The target is the quinol monooxygenase YgiN from Saccharothrix.

Target sequence: MSILVRVEVTVPEAQLDEFRELAEKLTTAIEDEPGTIRYRWFTGKDPSMFVLIEEFVDEDAALDHNRNCGALLEKIATVSTVTRNDVYGTLSDDIKRELESKQGKFTFAPLFD

Starting antibody Fv, numbered sequentially along each chain: VH: EVQLQESGPSLVKPSQTLSLTCSVTGDSVTKFSWSWIRKFPGNKLEYMGYIDLLGSGKYHPSLKSRISITRDTSKNQYYLQLNSVTTEDTATYYCARLFNDYWGQGTSVTVSS VL: DIVLTQSPATLSVTPGDSVSLSCRASQSVSRRLHWYQQKSHESPRLLIKYAKKLESGIPSRFSGSGSGTDFTLSINSVETEDFGMYFCQQAYTPLETFGGGTKLEIK

Folding the sequences together gives this model.
């Protein structure tokens, strides 16, 4: 079963240009990741808020993304604040515990088989 | 199809600098992290370090004072430089993609006077 | 540093035997452990990712198990092409480390 991720961030006005550049680099970097199905950024009414929607073929594909893009993910975190991170799908117990130990991260298991 | 190919000298004298090139085809050096790994006589593998998506090198602590990993994005190549070599640096050197799913064929380097 | 200890160092078997190779980590690596085969004069080949996920093109006689600190690579009915070196590798920390290897050789 695929893993869906919704990441909500806020970005100070002074850092919007750098944030946009890093978000574009992330979107480009995942083009060749074997298990990354979807990676799209959205904006809404609040110009300081952005949403990333990710989809991975499975938990291992999500781990590969974090490893491949680790440096970019660290850098974008210096110019934005994650306000919510929701992860949907079947996760191993240790990955679930790891995610839930972090503030603002929530996991959701499938309701149906 | 991703392919990696090592090139460089097969013989280096003690105290000199070992310089190796990895040529990458079928993928961009800016889309992944890329590693150097070596195999000593006696079949021990050592992960030497990698260059991340931002072009920053990350190195094994035992090598940190004398290793450099860099890239040239226009040539789609990345490089190993190992300073002040000794006979203990005699090994087969491999380049590999971050996921370790693609490896070069390896190049044998002997450090001898 | 996460140290990976592989045992035995050498395993001598007859084709058709079933074998298990051990990798023990000095601290938990969760399931972020990979297994490689390297035959003489070849580059390492990734066999298993994340302790248990068999890579495409690898025969089903190979399997992996374990999590945390204790991991096993199993080969059901060894074939002559399976002889060579086997390495485990942790991918839990940014600087990955390899085990010392197990040599699988013909008895």

Every structure and binding outcome described here is computed rather than measured.

The first mutant, heavy p.Lys31Gln with light p.Tyr50His, is predicted to be strongly deleterious relative to the start. In the starting design, heavy Lys31 forms salt bridges with target Glu31 and Asp32, while light Tyr50 lies against target Asp60, Leu63 and Asp64 and hydrogen-bonds to the last. The mutant cannot be placed reliably. Losing a positive charge beside acidic residues may contribute, as may the smaller ring.

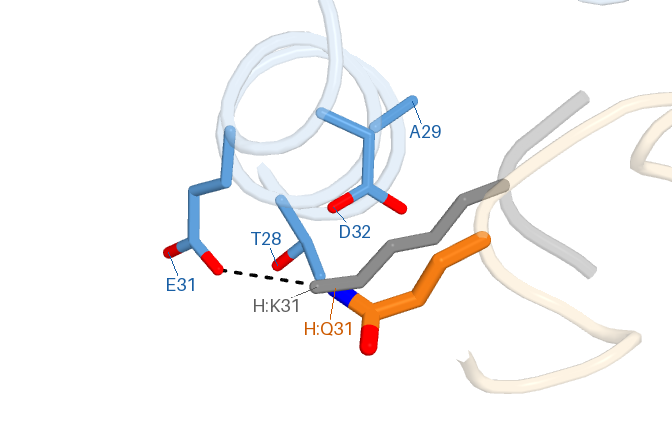
Heavy p.Lys31Gln near target Thr28, Ala29, Glu31 and Asp32, with the old side chain gray, the new one orange and target residues blue. The close-ups each come from a single predicted structure, whose polar contacts are dashed; the text follows the consensus of the predictions, so the two can differ.

Heavy p.Ser33Asn with heavy p.Leu98Phe is computed to be favorable, and this mutant becomes the current lead. Heavy Ser33 only grazes target Asn68, whereas the longer asparagine hydrogen-bonds to the backbone of target Arg67 and Asn68. Heavy Phe98 gives up leucine's main-chain bond to target Arg67 but extends its packing to Asn68. Either substitution could supply the gain.

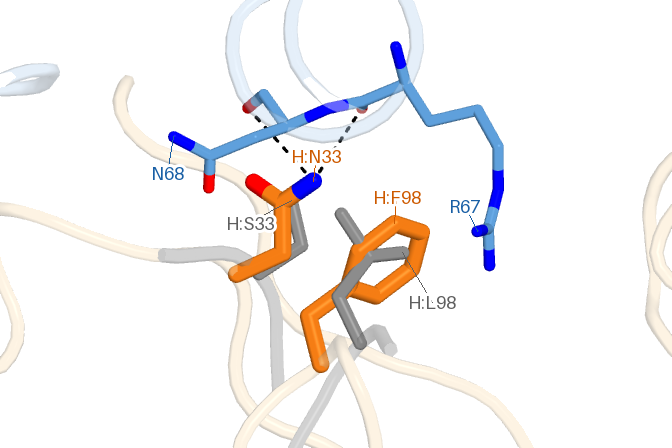
Heavy p.Leu98Phe and p.Ser33Asn beside target Arg67 and Asn68.

Adding heavy p.Asp52Thr, p.Leu53Ile and p.Phe98Trp to that lead is computed to be unfavorable. Heavy Thr52 still rests on target Ala71, heavy Ile53 adds target Asn68 to its neighbors, and heavy Trp98 reaches target Asp64. This broader packing does not explain the decline.

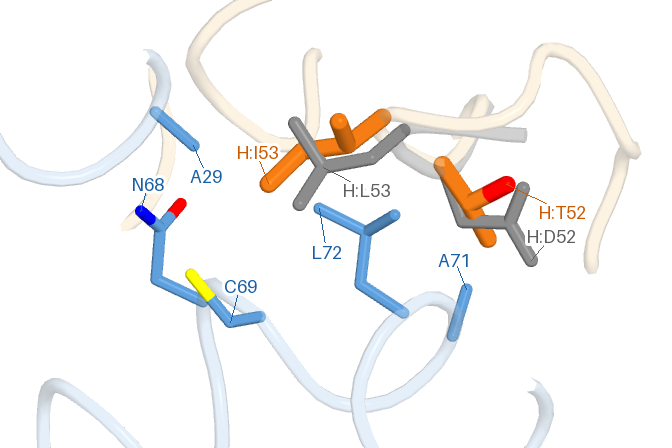
Heavy p.Leu53Ile and p.Asp52Thr with target Asn68, Cys69, Ala71 and Leu72.

Heavy p.Leu53Phe with light p.Ala91Tyr and p.Glu96Arg is predicted to be strongly deleterious. No dependable binding mode emerges. In the lead, light Glu96 pairs with target Arg67, which light Ala91 also brushes, so charge reversal and added bulk could repel or crowd that arginine. A ring at heavy 53 may also fit poorly against target Cys69 and Leu72.

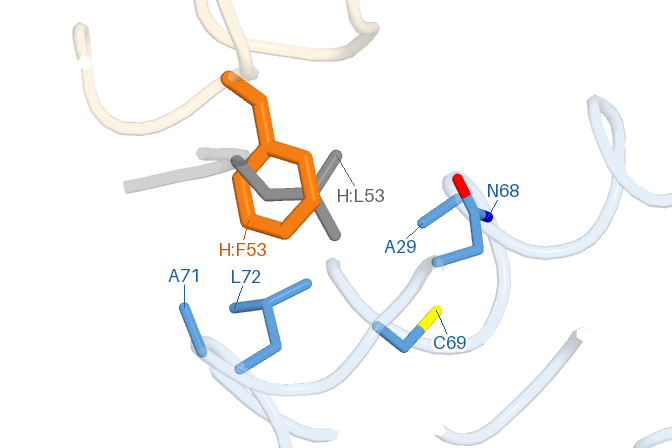
Heavy p.Leu53Phe among target Asn68, Cys69, Ala71 and Leu72.

Heavy p.Phe99Pro with light p.Ala91Gly and p.Thr93Gly is predicted to be beneficial, and all three substitutions enter the current lead. Heavy Phe99 covers target Pro34, Asp64 and Asn68, while proline merely skims Asp64. The light-chain glycines, at positions with little previous contact, now hydrogen-bond to target Arg67 through their backbone. Smaller residues plausibly let the light CDR3 loop settle around that arginine.

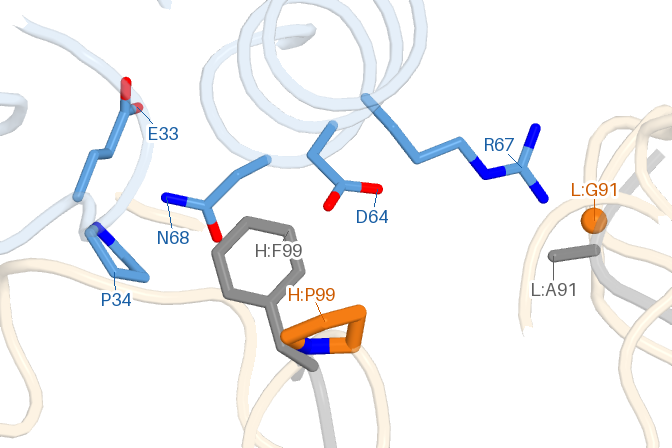
Heavy p.Phe99Pro and light p.Ala91Gly with target Pro34, Asp64, Arg67 and Asn68.

A mutant carrying heavy p.Leu54Asn and light p.Arg32Gln, p.Gly91Thr and p.Tyr92Gln is computed to be highly unfavorable. Its placement is uncertain, leaving only the lead's contacts as clues. Polar asparagine may not reproduce the packing of heavy Leu54 on target Ala71, Leu72 and Lys75, and branched threonine may disturb the bond from light Gly91 to target Arg67.

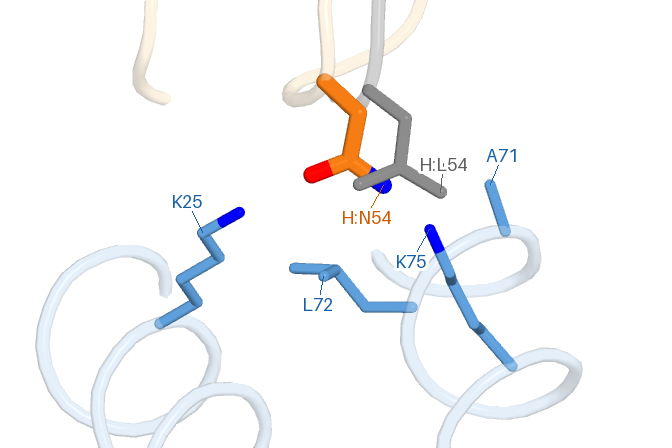
Heavy p.Leu54Asn, laid onto the lead's pose, near target Ala71, Leu72 and Lys75.

Together, heavy p.Asn33Gln and light p.Glu55Met and p.Glu96Pro are predicted to be strongly deleterious. In the lead, heavy Asn33 bonds to target Arg67 and Asn68, light Glu96 now only grazes Arg67, and light Glu55 has no stable partner. The mutant yields no trustworthy complex, so the cause is unresolved.

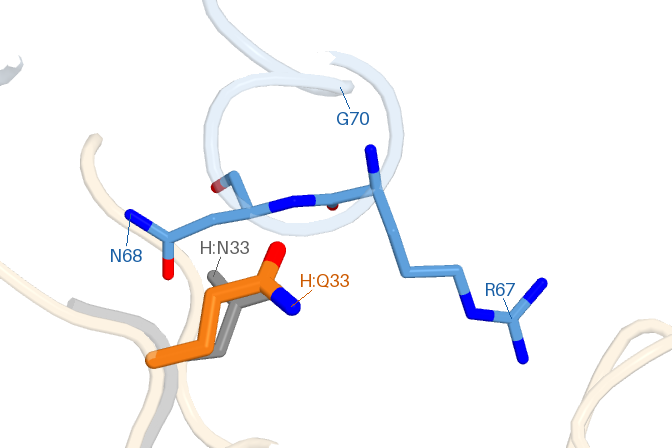
Heavy p.Asn33Gln, superimposed on the lead's pose, with target Arg67, Asn68 and Gly70.

The pairing of light p.Ser30Leu and p.Leu95Ile is computed to be unfavorable. These positions keep their marginal contacts with target Asp94 and Arg67, respectively. Elsewhere, heavy Leu53 loses its packing on target Asn68 and heavy Leu54 loses target Lys75, suggesting an indirect shift in how the antibody sits.

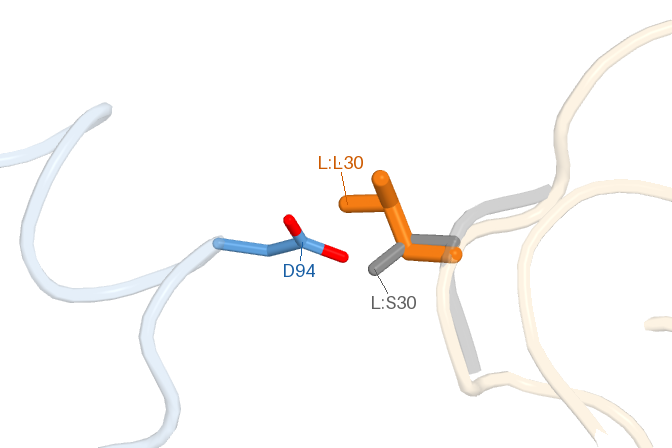
Light p.Ser30Leu beside target Asp94.

Heavy p.Asn33Gln with light p.Ser30Leu and p.Glu96Pro is computed to be highly unfavorable. Without a reliable model of the complex, the fate of the bonds from heavy 33 to target Arg67 and Asn68 is unknown. Heavy Gln33 and light Pro96 again appear together, so their effects cannot be separated.

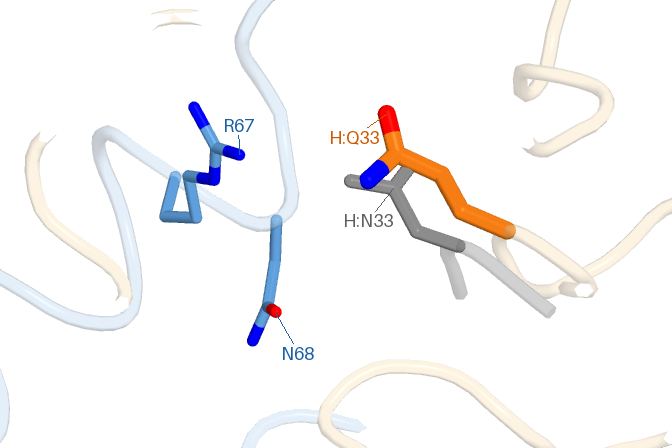
Heavy p.Asn33Gln near target Arg67 and Asn68.

Combining heavy p.Asp52Trp and p.Phe98Leu with light p.Gly93Trp is predicted to be strongly deleterious. How this mutant would dock is unclear. Tryptophan could crowd target Ala71 at heavy 52, or disrupt the main-chain bond to target Arg67 at light 93. Leucine at heavy 98 may also cover less of target Asp64, Arg67 and Asn68 than phenylalanine does.

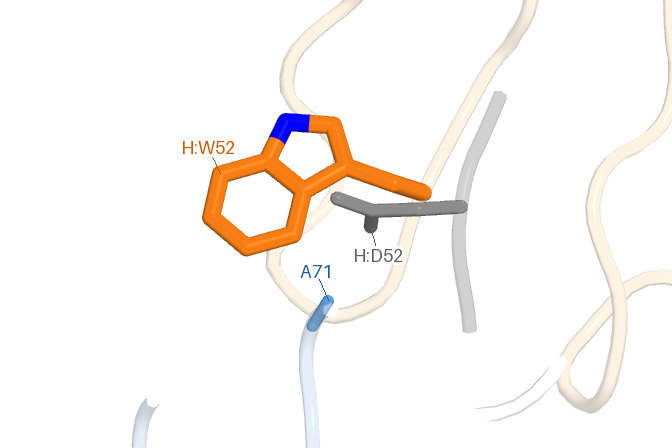
Heavy p.Asp52Trp, overlaid on the lead's pose, beside target Ala71.

Heavy p.Asn33Gln and p.Lys58Asn with light p.Ser30Leu and p.Pro94Lys are predicted to be beneficial, and all four pass into the current lead. Heavy Gln33 preserves asparagine's contacts, so glutamine can fit here. Heavy Asn58 stays clear of the target, light Leu30 remains peripheral, and heavy Phe32 loses its packing on target Asn68. Light Lys94 gains a main-chain hydrogen bond to target Arg67. Removing proline may free the loop to make that bond, though no mutant isolates this substitution.

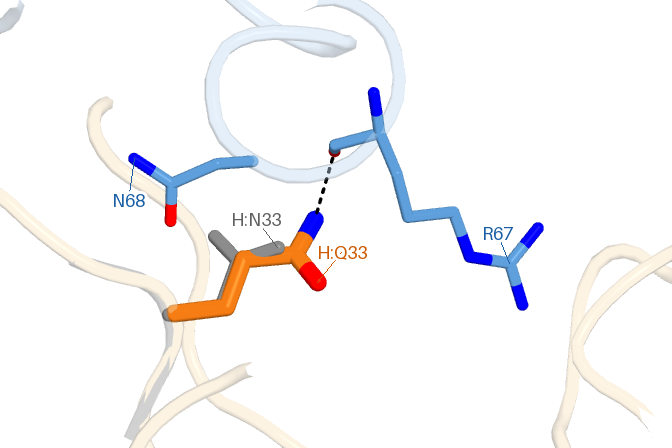
Heavy p.Asn33Gln with target Arg67 and Asn68.

The mutant with heavy p.Asp52Gly and p.Phe98Leu plus light p.Tyr92Ser and p.Lys94Arg is computed to be highly unfavorable. It settles into no convincing orientation. The heavy substitutions shrink side chains that lie against target Ala71 and against target Asp64, Arg67 and Asn68, which may cost packing. The light ones could reshape the loop around target Arg67, even though light 94 keeps its charge.

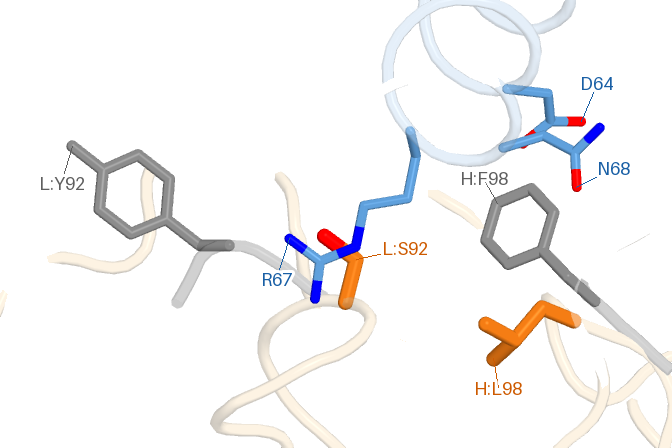
Heavy p.Phe98Leu and light p.Tyr92Ser, laid onto the lead's pose, with target Asp64, Arg67 and Asn68.

Introducing heavy p.Leu53Ser and p.Leu54Met alongside light p.Tyr50Phe and p.Lys53Ser is predicted to be strongly deleterious. In the lead, the two heavy-chain leucines flank target Leu72, light Tyr50 hydrogen-bonds to target Asp64, and light Lys53 forms a salt bridge with target Asp58. The mutant's own contacts are uncertain, but it gives up hydrophobic surface, a hydroxyl and a positive charge, any of which could matter.

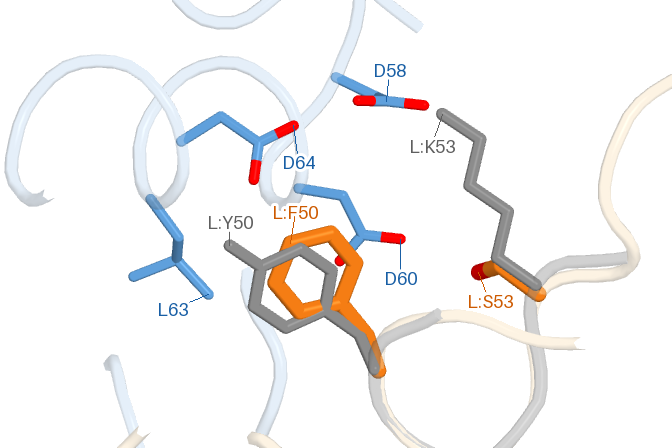
Light p.Tyr50Phe and p.Lys53Ser, superimposed on the lead's pose, near target Asp58, Asp60, Leu63 and Asp64.

Heavy p.Val29Ile with light p.Arg32Gly and p.Lys52Ser is computed to be highly unfavorable. Of the three original residues, only light Arg32 reaches the target, skimming Leu63, Ile95 and Glu98, and glycine loses those contacts. Farther away, heavy Gln33 and light Gly93 lose their bonds to target Arg67 and heavy Lys31 leaves target Thr28, while light Glu96 regains its salt bridge with Arg67. The interface appears to shift well beyond the substituted sites.

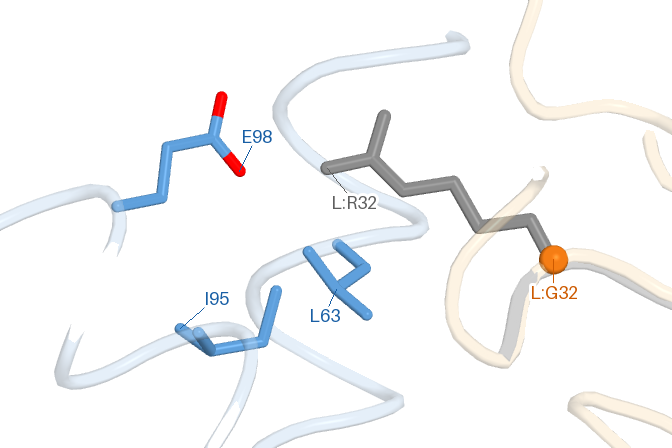
Light p.Arg32Gly near target Leu63, Ile95 and Glu98.

A combination of heavy p.Val29Ile and p.Trp34Arg with light p.Glu96Pro is predicted to be neutral and is not carried forward. Neither heavy position engages the target before or after. Light Pro96 rests against target Arg67, which glutamate only brushes, and heavy Asp27 no longer sits close to the like-charged target Asp32. Heavy Ile29 and light Pro96 thus seem tolerable in this setting, even alongside heavy Gln33.

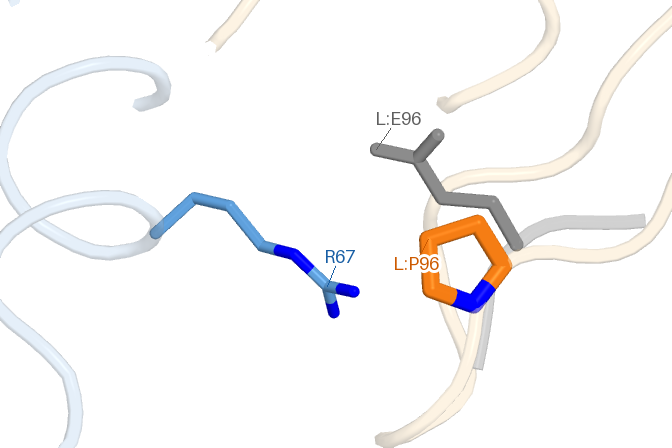
Light p.Glu96Pro beside target Arg67.

Pairing light p.Arg32Gly with light p.Glu96Pro is predicted to be strongly deleterious. Glycine again loses touch with the target, and proline only grazes target Arg67. Heavy Lys31 loses both target Thr28 and its salt bridge with target Glu31, although light Ser67 gains a hydrogen bond to target Asp94. Since light Pro96 is tolerated in the preceding mutant, suspicion falls on the removal of light Arg32.

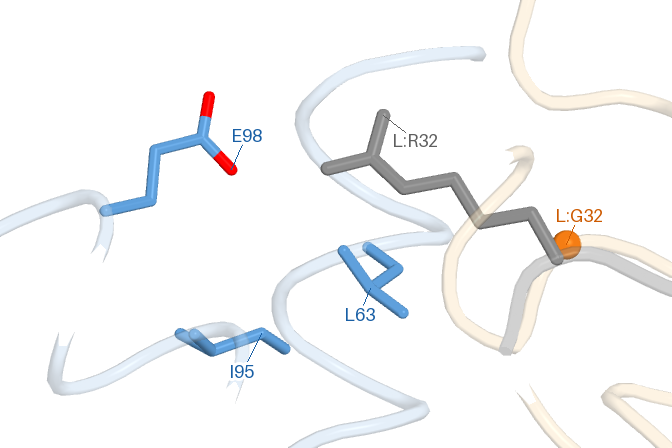
Light p.Arg32Gly with target Leu63, Ile95 and Glu98.

Heavy p.Asp52Asn together with light p.Arg32Leu and p.Lys53Arg is computed to be highly unfavorable. The local contacts do not explain this: heavy Asn52 keeps target Ala71, light Leu32 lies against target Leu63, and light Arg53 adds a salt bridge with target Asp60. Several light-chain contacts form elsewhere, including light Glu96 with target Arg67. However, heavy Lys31 loses target Thr28 and Asn68, and heavy Gln33 loses its bond to target Arg67, which may outweigh the gains.

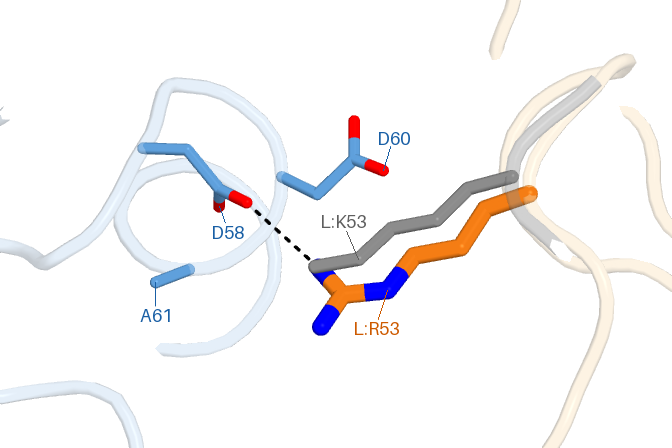
Light p.Lys53Arg near target Asp58, Asp60 and Ala61.

With light p.Arg32Gly and p.Leu95Ile, the mutant is computed to be unfavorable. Both positions lose their faint contacts with the target. Light Tyr50 and Glu96 pick up bonds to target Arg67, but heavy Gln33 and light Gly93 lose theirs, and heavy Lys31 again leaves target Thr28. The recurring pattern suggests that light Arg32 helps orient the antibody, perhaps through attraction to the acidic surface nearby.

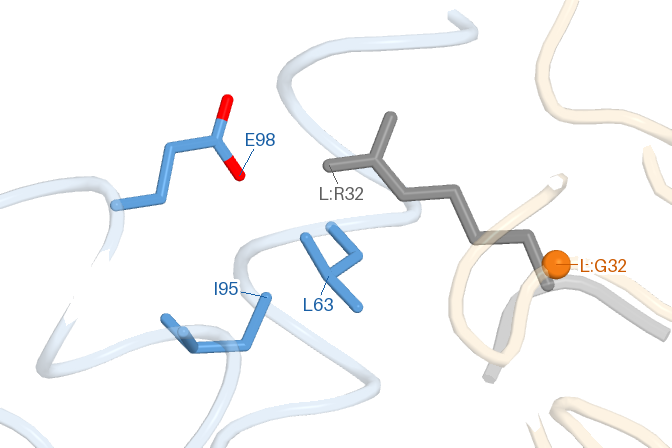
Light p.Arg32Gly beside target Leu63, Ile95 and Glu98.

The best design overall is the current lead, carrying heavy p.Ser33Gln, p.Lys58Asn, p.Leu98Phe and p.Phe99Pro with light p.Ser30Leu, p.Ala91Gly, p.Thr93Gly and p.Pro94Lys. It is computed to be far more favorable than the start, and its interface is modelled with confidence.

Final sequence: VH: EVQLQESGPSLVKPSQTLSLTCSVTGDSVTKFQWSWIRKFPGNKLEYMGYIDLLGSGNYHPSLKSRISITRDTSKNQYYLQLNSVTTEDTATYYCARFPNDYWGQGTSVTVSS VL: DIVLTQSPATLSVTPGDSVSLSCRASQSVLRRLHWYQQKSHESPRLLIKYAKKLESGIPSRFSGSGSGTDFTLSINSVETEDFGMYFCQQGYGKLETFGGGTKLEIK

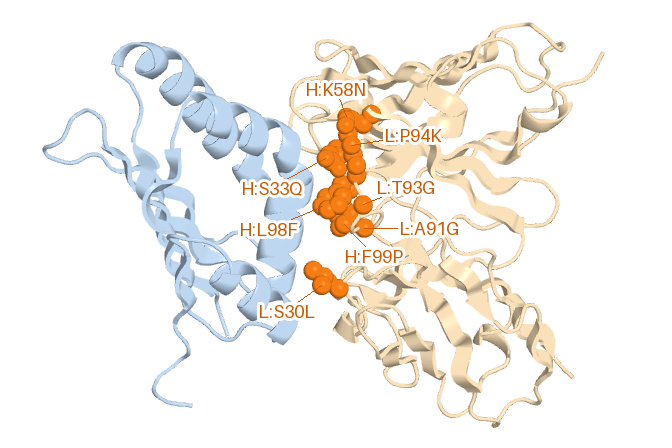
The whole final complex, with the target pale blue, the antibody pale orange and side chains that differ from the start as orange spheres.

Against this target, the predictions favor a binder that surrounds target Arg67 and Asn68. That means an amide side chain at heavy 33, phenylalanine at heavy 98, and a light CDR3 that offers its backbone through Gly91, Gly93 and Lys94. Leucines at heavy 53 and 54 suit the hydrophobic patch around target Leu72, and light Tyr50 supplies both a ring and hydrogen bonding at target Asp64. The acidic surroundings are met by positive charges: heavy Lys31 for target Glu31 and Asp32, light Arg31 for target Glu59 and Asp60, light Lys49 for target Asp64, and light Lys53 for target Asp58.

Because substitutions always come in groups, lessons about single positions remain inferences. The predictions disfavor mutants that add bulk at light 91 or 93, put a positive charge at light 96 facing target Arg67, make heavy 53 or 54 polar, or neutralize heavy Lys31 or light Lys53. They also disfavor every mutant that replaces light Arg32, however sparse its contacts look. New contacts generally bring no predicted benefit when they come at the expense of those made by heavy Lys31 or of the hydrogen bonds around target Arg67.